Side-chain replacements in a nanobody against a Dabb family protein

The target was a Dabb family protein from Candidatus Egerieicola: MVQHFLLWRFTDEIRAGDTAPYLEQIADSVATLSQIPQVLSAGIRPLLPGGEWDFLFCVTVQDITQIPVYQNHPLHQAHQKRCQDWLVKRTAFDVQVLDNE

The starting binder was a nanobody (VHH): QVQLVESGGGLVQAGGSLRLSCAASGRTSSIYIVGWFRQAPGKEREIVGAINWAWRMLYYADSVRGRVTISRDYAQNTVYLQMNSLKPEDTAVYYCAADRRDRLIINRPPSSYDYWGQGTQVTVSS

Folding the sequences together gives this model.
């Protein structure tokens, strides 16, 4: 199994205020991704304040070739459209799941 | 320590809907994952879906995907399993279970779970 991680940053306007309502709405939107057949699980984790990044996203898939399939799914496109105006940058990385995890 | 109580089971016609509840009590701050399982007579207990509490991460088994949703009420320490378009093959005793570990792989076998409820019967008639 493979995990696709993203770190995300909010706009400066959102960061200057209370981010909790946006994190809640993003978590609700991410919950819809688990209905995508290729998604074994998907979730977010808020980061502690003071750094460059605001939250971590993780999606788990069977193998790396399923990431583009998941990303092209209509549910992913709808999720992206709901959240895109809140976010200004990202970075991504992939990890291989170890047998004992 | 942690007690889990399922409710909401019953008899329903095929095509119908039910919402199951898993109420958690005790030291619930130590729970990271709640799993829904089912066991039909003469069959092995199988996962239906799961939620990771900390990540709000969701998993659904292929046999129910698109027909079920799992949600949480933080104020009530309750996890719900909404089941729609029910089929006779969904007839089983449904259990909730809790895992104390914060895992990113949440489609885990029954042996991974520390706490179990007593179960609630769901019967789907044709």
């Amino acid at each position: 199994m493979v995990q696709h991680f993203l770190l995300w940053r909010f706009t400066d306007e959102i960061r200057a205020g209370d981010t909790a309502p946006y994190l809640e709405q993003i978590a609700d939107s991410v919950a819809t991704l688990s209905q995508i057949p290729q998604v074994l699980s998907a979730g977010i984790r808020p980061l502690l304040p003071g750094g460059e990044w605001d939250f971590l996203f993780c999606v788990t898939v069977q193998d790396i070739t399923q990431i583009p399939v998941y990303q092209n799914h209509p549910l992913h496109q709808a999720h992206q459209k709901r959240c895109q105006d809140w976010l200004v940058k990202r970075t991504a990385f992939d990890v291989q799941v170890l047998d004992n995890e | 320590q942690v007690q889990l109580v399922e409710s909401g089971g019953g008899l329903v016609q095929a095509g119908g809907s039910l919402r199951l509840s898993c109420a958690a009590s005790g030291r619930t701050s130590s729970i990271y994952i709640v799993g829904w399982f089912r066991q039909a007579p003469g069959k092995e207990r199988e996962i239906v879906g799961a939620i990771n509490w900390a990540w709000r991460m969701l998993y659904y088994a292929d046999s129910v995907r698109g027909r079920v949703t799992i949600s949480r009420d933080y104020a009530q320490n309750t996890v719900y399993l909404q089941m729609n378009s029910l089929k006779p093959e969904d007839t089983a005793v449904y259990y909730c279970a809790a895992d104390r570990r914060d895992r990113l792989i949440i489609n885990r076998p029954p042996s991974s779970y520390d706490y179990w409820g007593q179960g609630t019967q769901v019967t789907v008639s044709s």

Residues are numbered sequentially along each chain, without an antibody scheme. The site centred on the target strand from L40 to R45, with the helical residues A27 to Q35 on one flank and the chain termini on the other. The binder's CDR2 lay against the strand and helix, with W55 touching target G43, I44, R45, L56 and C58. Framework residues gathered around target Q35, and CDR3 reached target M1, F5 and V97. All structures and binding effects here were computed, and only experiments could confirm them.

Each candidate was made from, and compared with, the best design so far, called the parent.

W53L+L58I, both in CDR2, was predicted to improve binding. Isoleucine 58 kept leucine's contact with target A31 and its backbone hydrogen bond to target S34, and also rested against that serine. Position 53 had no lasting contact before or after. The β-branched isoleucine may have fitted the helix more closely, but either replacement could have been responsible. Both were carried forward.

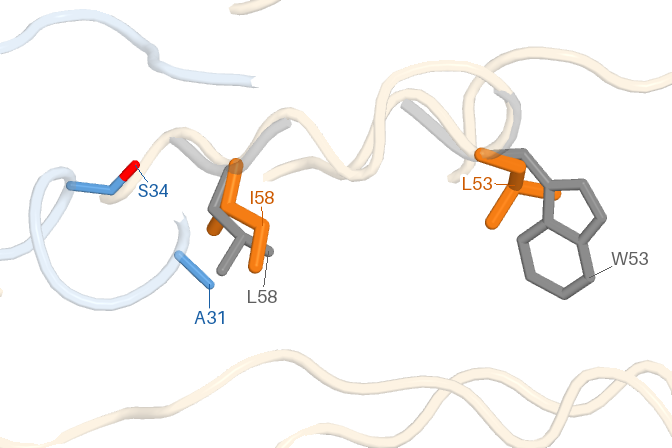
L58I and W53L, with old side chains in gray, new ones in orange, and target A31 and S34 in blue. The close-ups each come from a single predicted structure, whose polar contacts are dashed; the text counts only contacts that most of the models share.

M57G+D102E made a far poorer predicted binder. In the parent, M57 of CDR2 lay across target S41, A42, G43 and C58, and D102 of CDR3 formed a salt bridge with target R45. The candidate could not be placed reliably. Glycine probably left those small strand residues uncovered, although the longer glutamate may also have mattered.

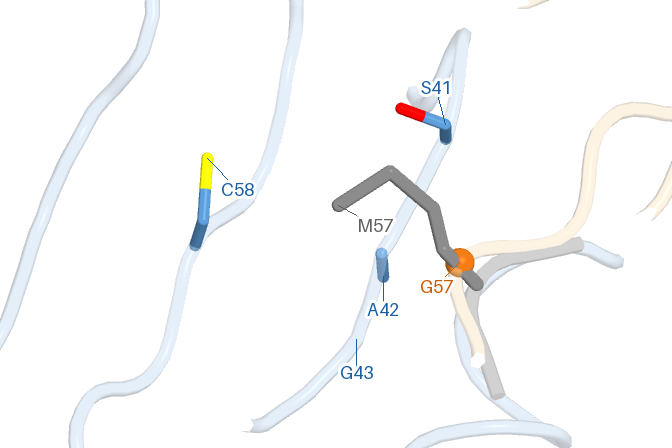
M57G beside target S41, A42, G43 and C58.

I105V left predicted binding about the same. Both side chains at this CDR3 position touched target M1 and V97, suggesting that this hydrophobic patch did not need isoleucine's extra carbon. The parent was retained.

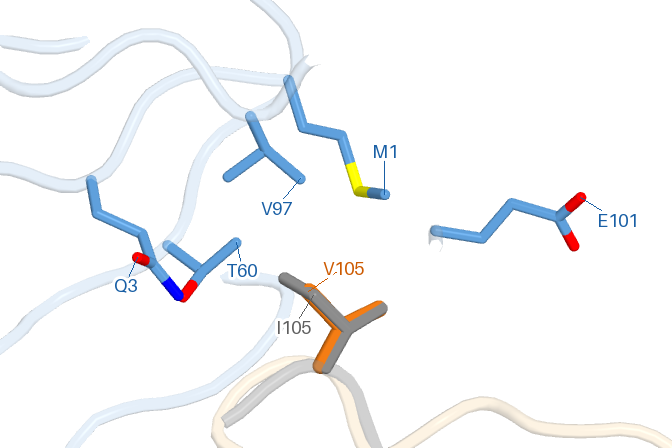
I105V with target M1, Q3, T60, V97 and E101.

I58L+R100P+N107P was predicted to impair binding. Leucine 58 kept the contact with target A31 and the hydrogen bond to S34 but no longer nestled against the serine. CDR3 positions 100 and 107 had no steady contacts in either design. Proline restricts the backbone, so the cost may have come from the loop's shape.

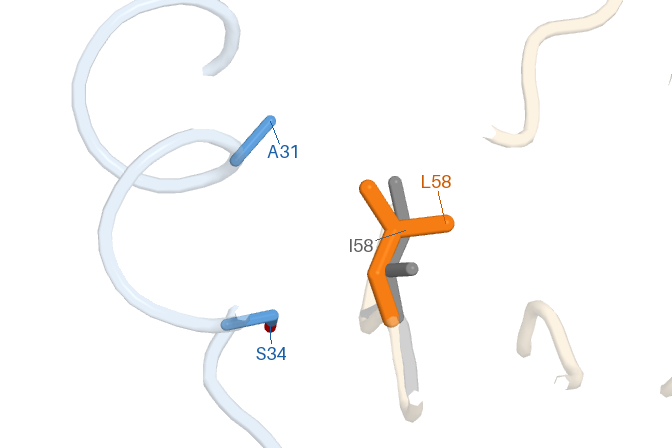
I58L next to target A31 and S34.

With Y59W+D102L+R108F, predicted binding was severely impaired. The parent's Y59, in CDR2, leaned on target L40, while in CDR3 D102 paired with target R45 and R108 grazed target E101. No trustworthy complex emerged, so the effect of the larger ring could not be separated from that of trading two charges for hydrophobic groups.

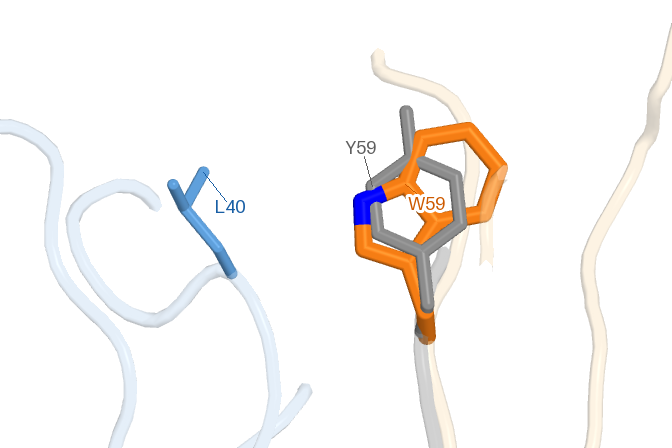
Y59W beside target L40.

A54G+Y59G+I105L made little difference to predicted binding and was not kept. CDR2 position 54 still only brushed target I44 and R45, and leucine 105 preserved the contacts with target M1 and V97. Glycine 59 merely skimmed target S34, L40 and S41, hinting that tyrosine's packing against L40 was dispensable, unless the other replacements compensated.

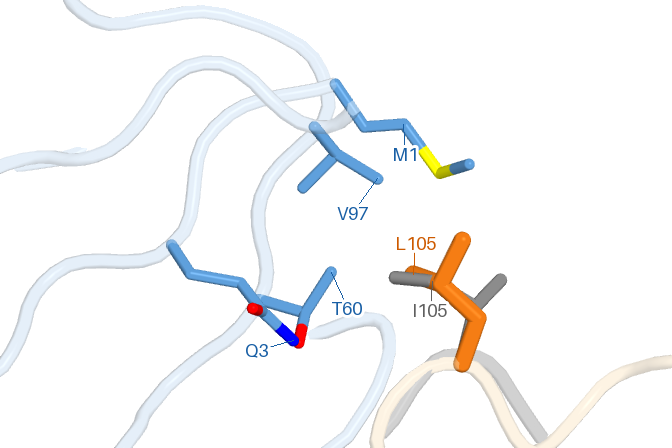
I105L with target M1, Q3, T60 and V97.

I58L+D102N gave a poorer predicted binder. Leucine again lost the packing against target S34, and neutral asparagine reduced the salt bridge with target R45 to a glancing contact. Either loss could have contributed.

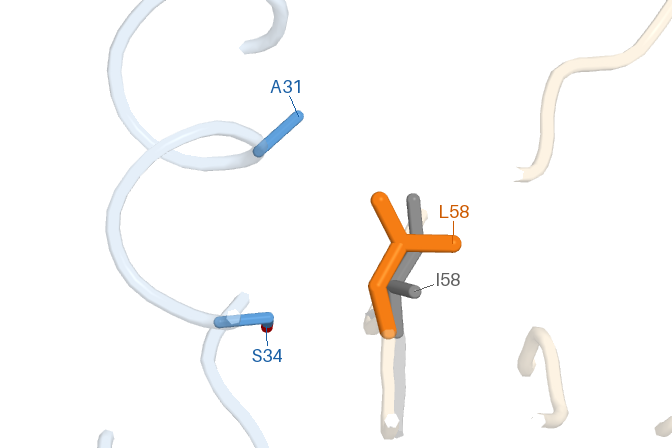
I58L with target A31 and S34.

Y32K+R56N+I105V gave a better predicted binder. In CDR2, R56 had formed salt bridges with target E24 and D28. Asparagine gave these up, stayed against target A27 and hydrogen-bonded to its backbone. Position 32 in CDR1 made no steady contact, and valine 105 still touched target M1 and V97. Elsewhere, D102 lost its bridge to target R45, and L104 its packing against target Q3.

Exposed salt bridges often contribute little because their charges are already well solvated, so a short polar side chain may have suited this helix. Its effect was not isolated, however. All three replacements entered the new parent.

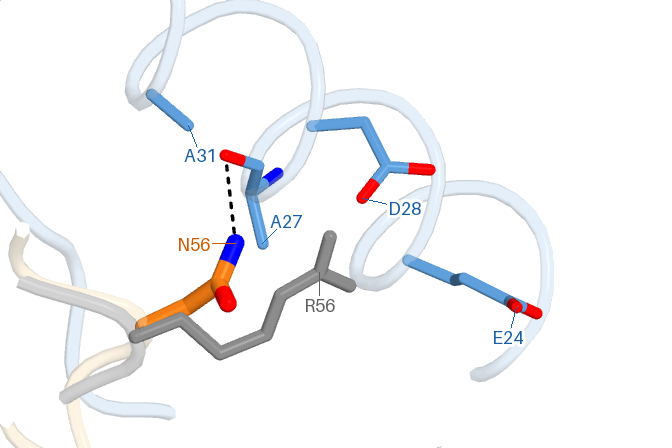
R56N beside target E24, A27, D28 and A31.

Y59F+R103E was predicted to impair binding. Phenylalanine touched target L40 as tyrosine had, CDR3 position 103 remained without a steady partner, and binder D102 regained its bridge to target R45. These contacts did not explain the decline.

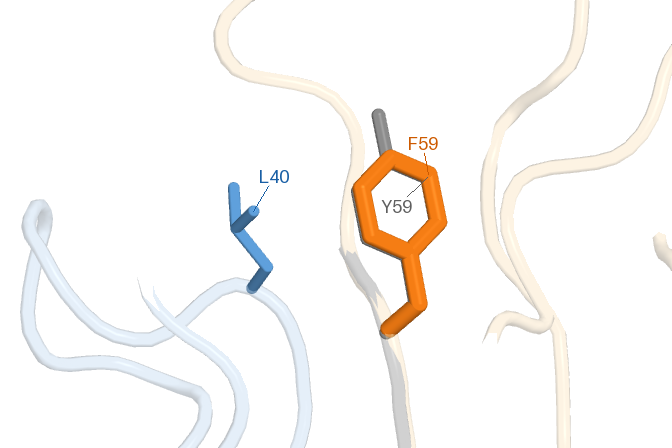
Y59F next to target L40.

N56Y+M57V+V105M was a much poorer predicted binder. It altered the residues facing target A27, the S41 to G43 stretch and the M1 and V97 patch, and yielded no reliable arrangement. Valine may have lacked methionine's reach, or tyrosine may have crowded the helix.

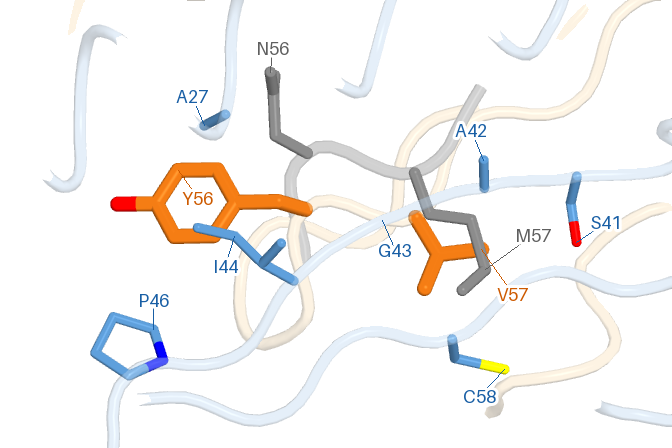
N56Y and M57V with target A27, S41 to I44, P46 and C58.

A54R+N56R+V105L was predicted to impair binding greatly. Arginine 56 recovered the salt bridges with target E24 and D28 but lost the hydrogen bond to A27. Leucine 105 touched target M1 without V97, while L104 regained its packing against target Q3. Arginine 54 pressed against target R45, which alanine had only brushed, and bringing these like charges together was one plausible cost.

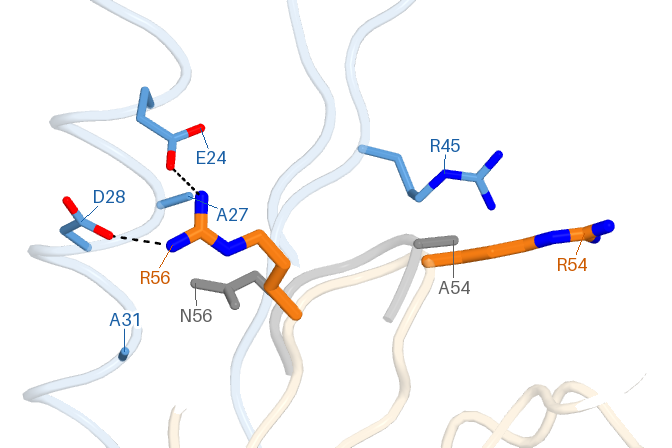
N56R and A54R with target E24, A27, D28, A31 and R45.

M57E alone produced a far poorer predicted binder. Methionine had covered target S41, A42, G43 and C58, and with glutamate there was no dependable model of the complex. The two side chains have similar reach, so the likely problem was burying a charge on a surface that offered no opposite one.

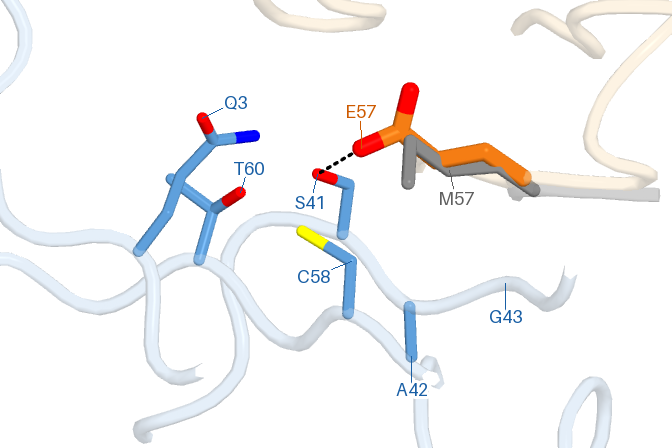
M57E among target Q3, S41, A42, G43, C58 and T60.

Y59H was predicted to improve binding. Where tyrosine had simply leaned on target L40, histidine hydrogen-bonded to its backbone, and binder L104 gained a backbone hydrogen bond to target Q3. The smaller ring apparently placed a nitrogen where the strand could use it. This candidate became the parent.

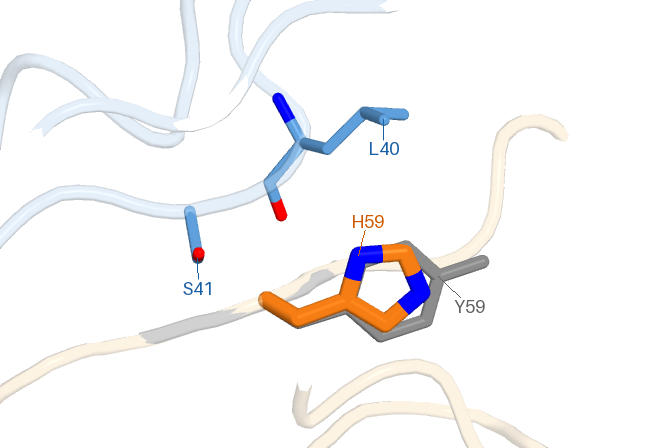
Y59H beside target L40 and S41.

I58V+L104V sharply impaired predicted binding. Valine 58 kept the parent's backbone hydrogen bonds to target S34 and A42 but lost the packing against S34. In CDR3, valine 104 kept its bond to target Q3 and settled against that residue instead of target F5. Since the hydrogen bonds survived, lost packing by one or both shorter side chains was the likelier cause.

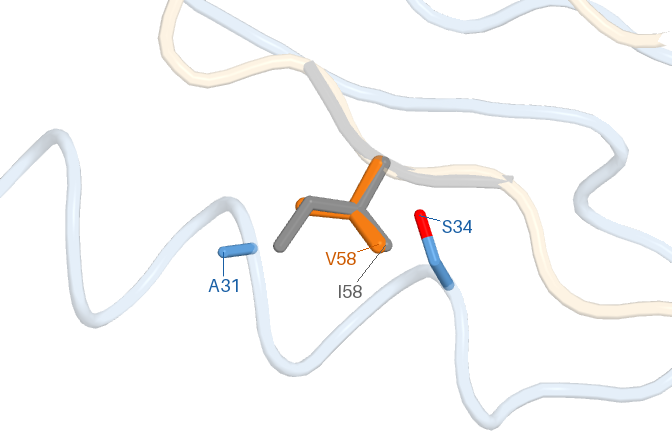
I58V next to target A31 and S34.

I58V+L104F+N107Y was a far poorer predicted binder. Valine 58 lost both the packing against target S34 and the backbone pairing with A42. Phenylalanine 104 touched target Q3 but gave up the hydrogen bond to it and the contact with F5. Tyrosine 107 met target L40 more fully than asparagine had, evidently without offsetting the losses.

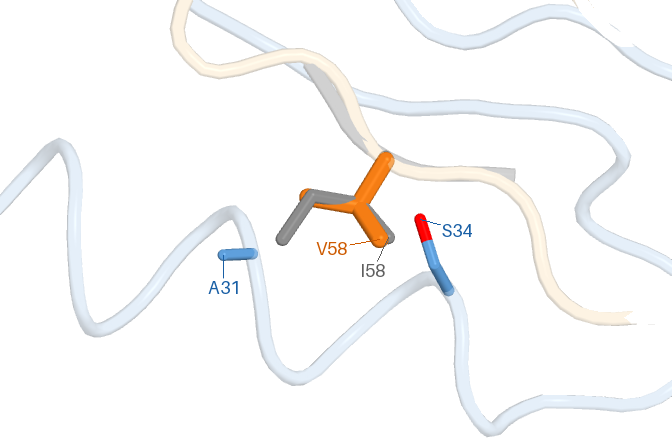
I58V with target A31 and S34.

I58L by itself left predicted binding essentially unchanged, and the parent stayed. Leucine kept the backbone hydrogen bonds to target S34 and A42 while shifting its packing from S34 to A31. This suggested that the earlier declines with I58L owed more to the accompanying replacements, and that W53L may have mattered in the first gain, although the parent had changed since then.

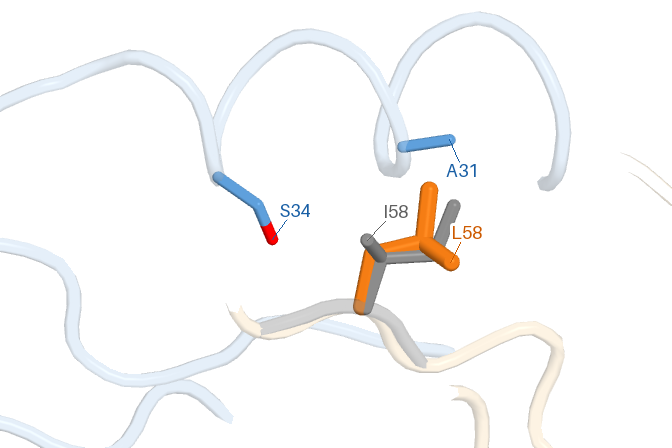
I58L beside target A31 and S34.

M57F+V105S was predicted to impair binding severely. No credible placement was found. A rigid ring may not have fitted where flexible methionine lay over the target strand, and serine would have offered little to target M1 and V97.

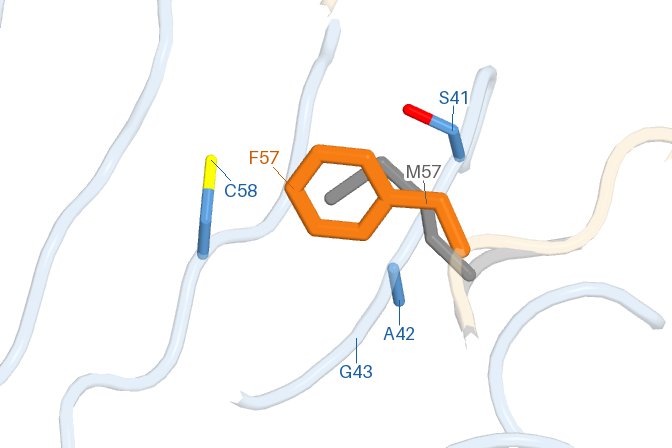
M57F with target S41, A42, G43 and C58.

The best design overall carried Y32K+W53L+R56N+L58I+Y59H+I105V. It was a far better predicted binder than the start, with a confidently modelled interface, and had this sequence: QVQLVESGGGLVQAGGSLRLSCAASGRTSSIKIVGWFRQAPGKEREIVGAINLAWNMIHYADSVRGRVTISRDYAQNTVYLQMNSLKPEDTAVYYCAADRRDRLVINRPPSSYDYWGQGTQVTVSS

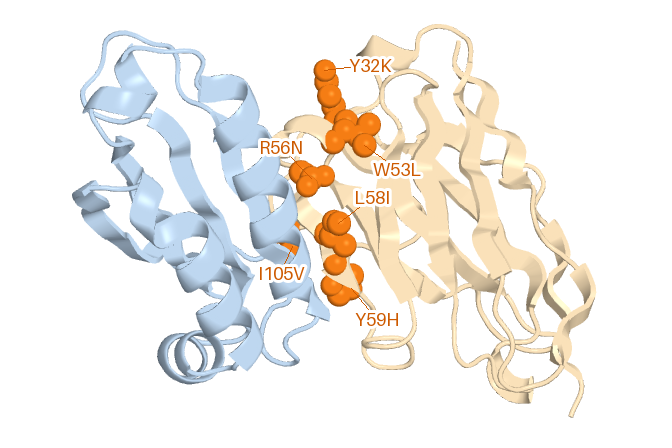
The final complex, with the target in pale blue, the binder in pale orange and the side chains that differ from the start as orange spheres.

The predictions favored a binder whose CDR2 combined close packing with hydrogen bonds to the target backbone. That meant flexible, uncharged methionine at 57 over target S41 to G43 and C58, histidine at 59 bonding to target L40, and isoleucine or leucine at 58 against the helix. Asparagine at 56, bonding to target A27, was favored as part of a combination. In CDR3, they favored leucine at 104 reaching target F5, and an aliphatic residue such as valine or isoleucine at 105 against target M1 and V97. Binder W55, I106 and framework residues Y60, R65, G66 and V68 also carried the interface but were never varied.

The clearest thing to avoid was a negative charge at binder position 57, and every candidate lacking that methionine fared far worse. On evidence from combined replacements only, the predictions also disfavored valine at 58, valine or phenylalanine at 104, arginine at 54, prolines at 100 and 107, and replacing D102. Restoring salt bridges was not enough to make a better predicted binder.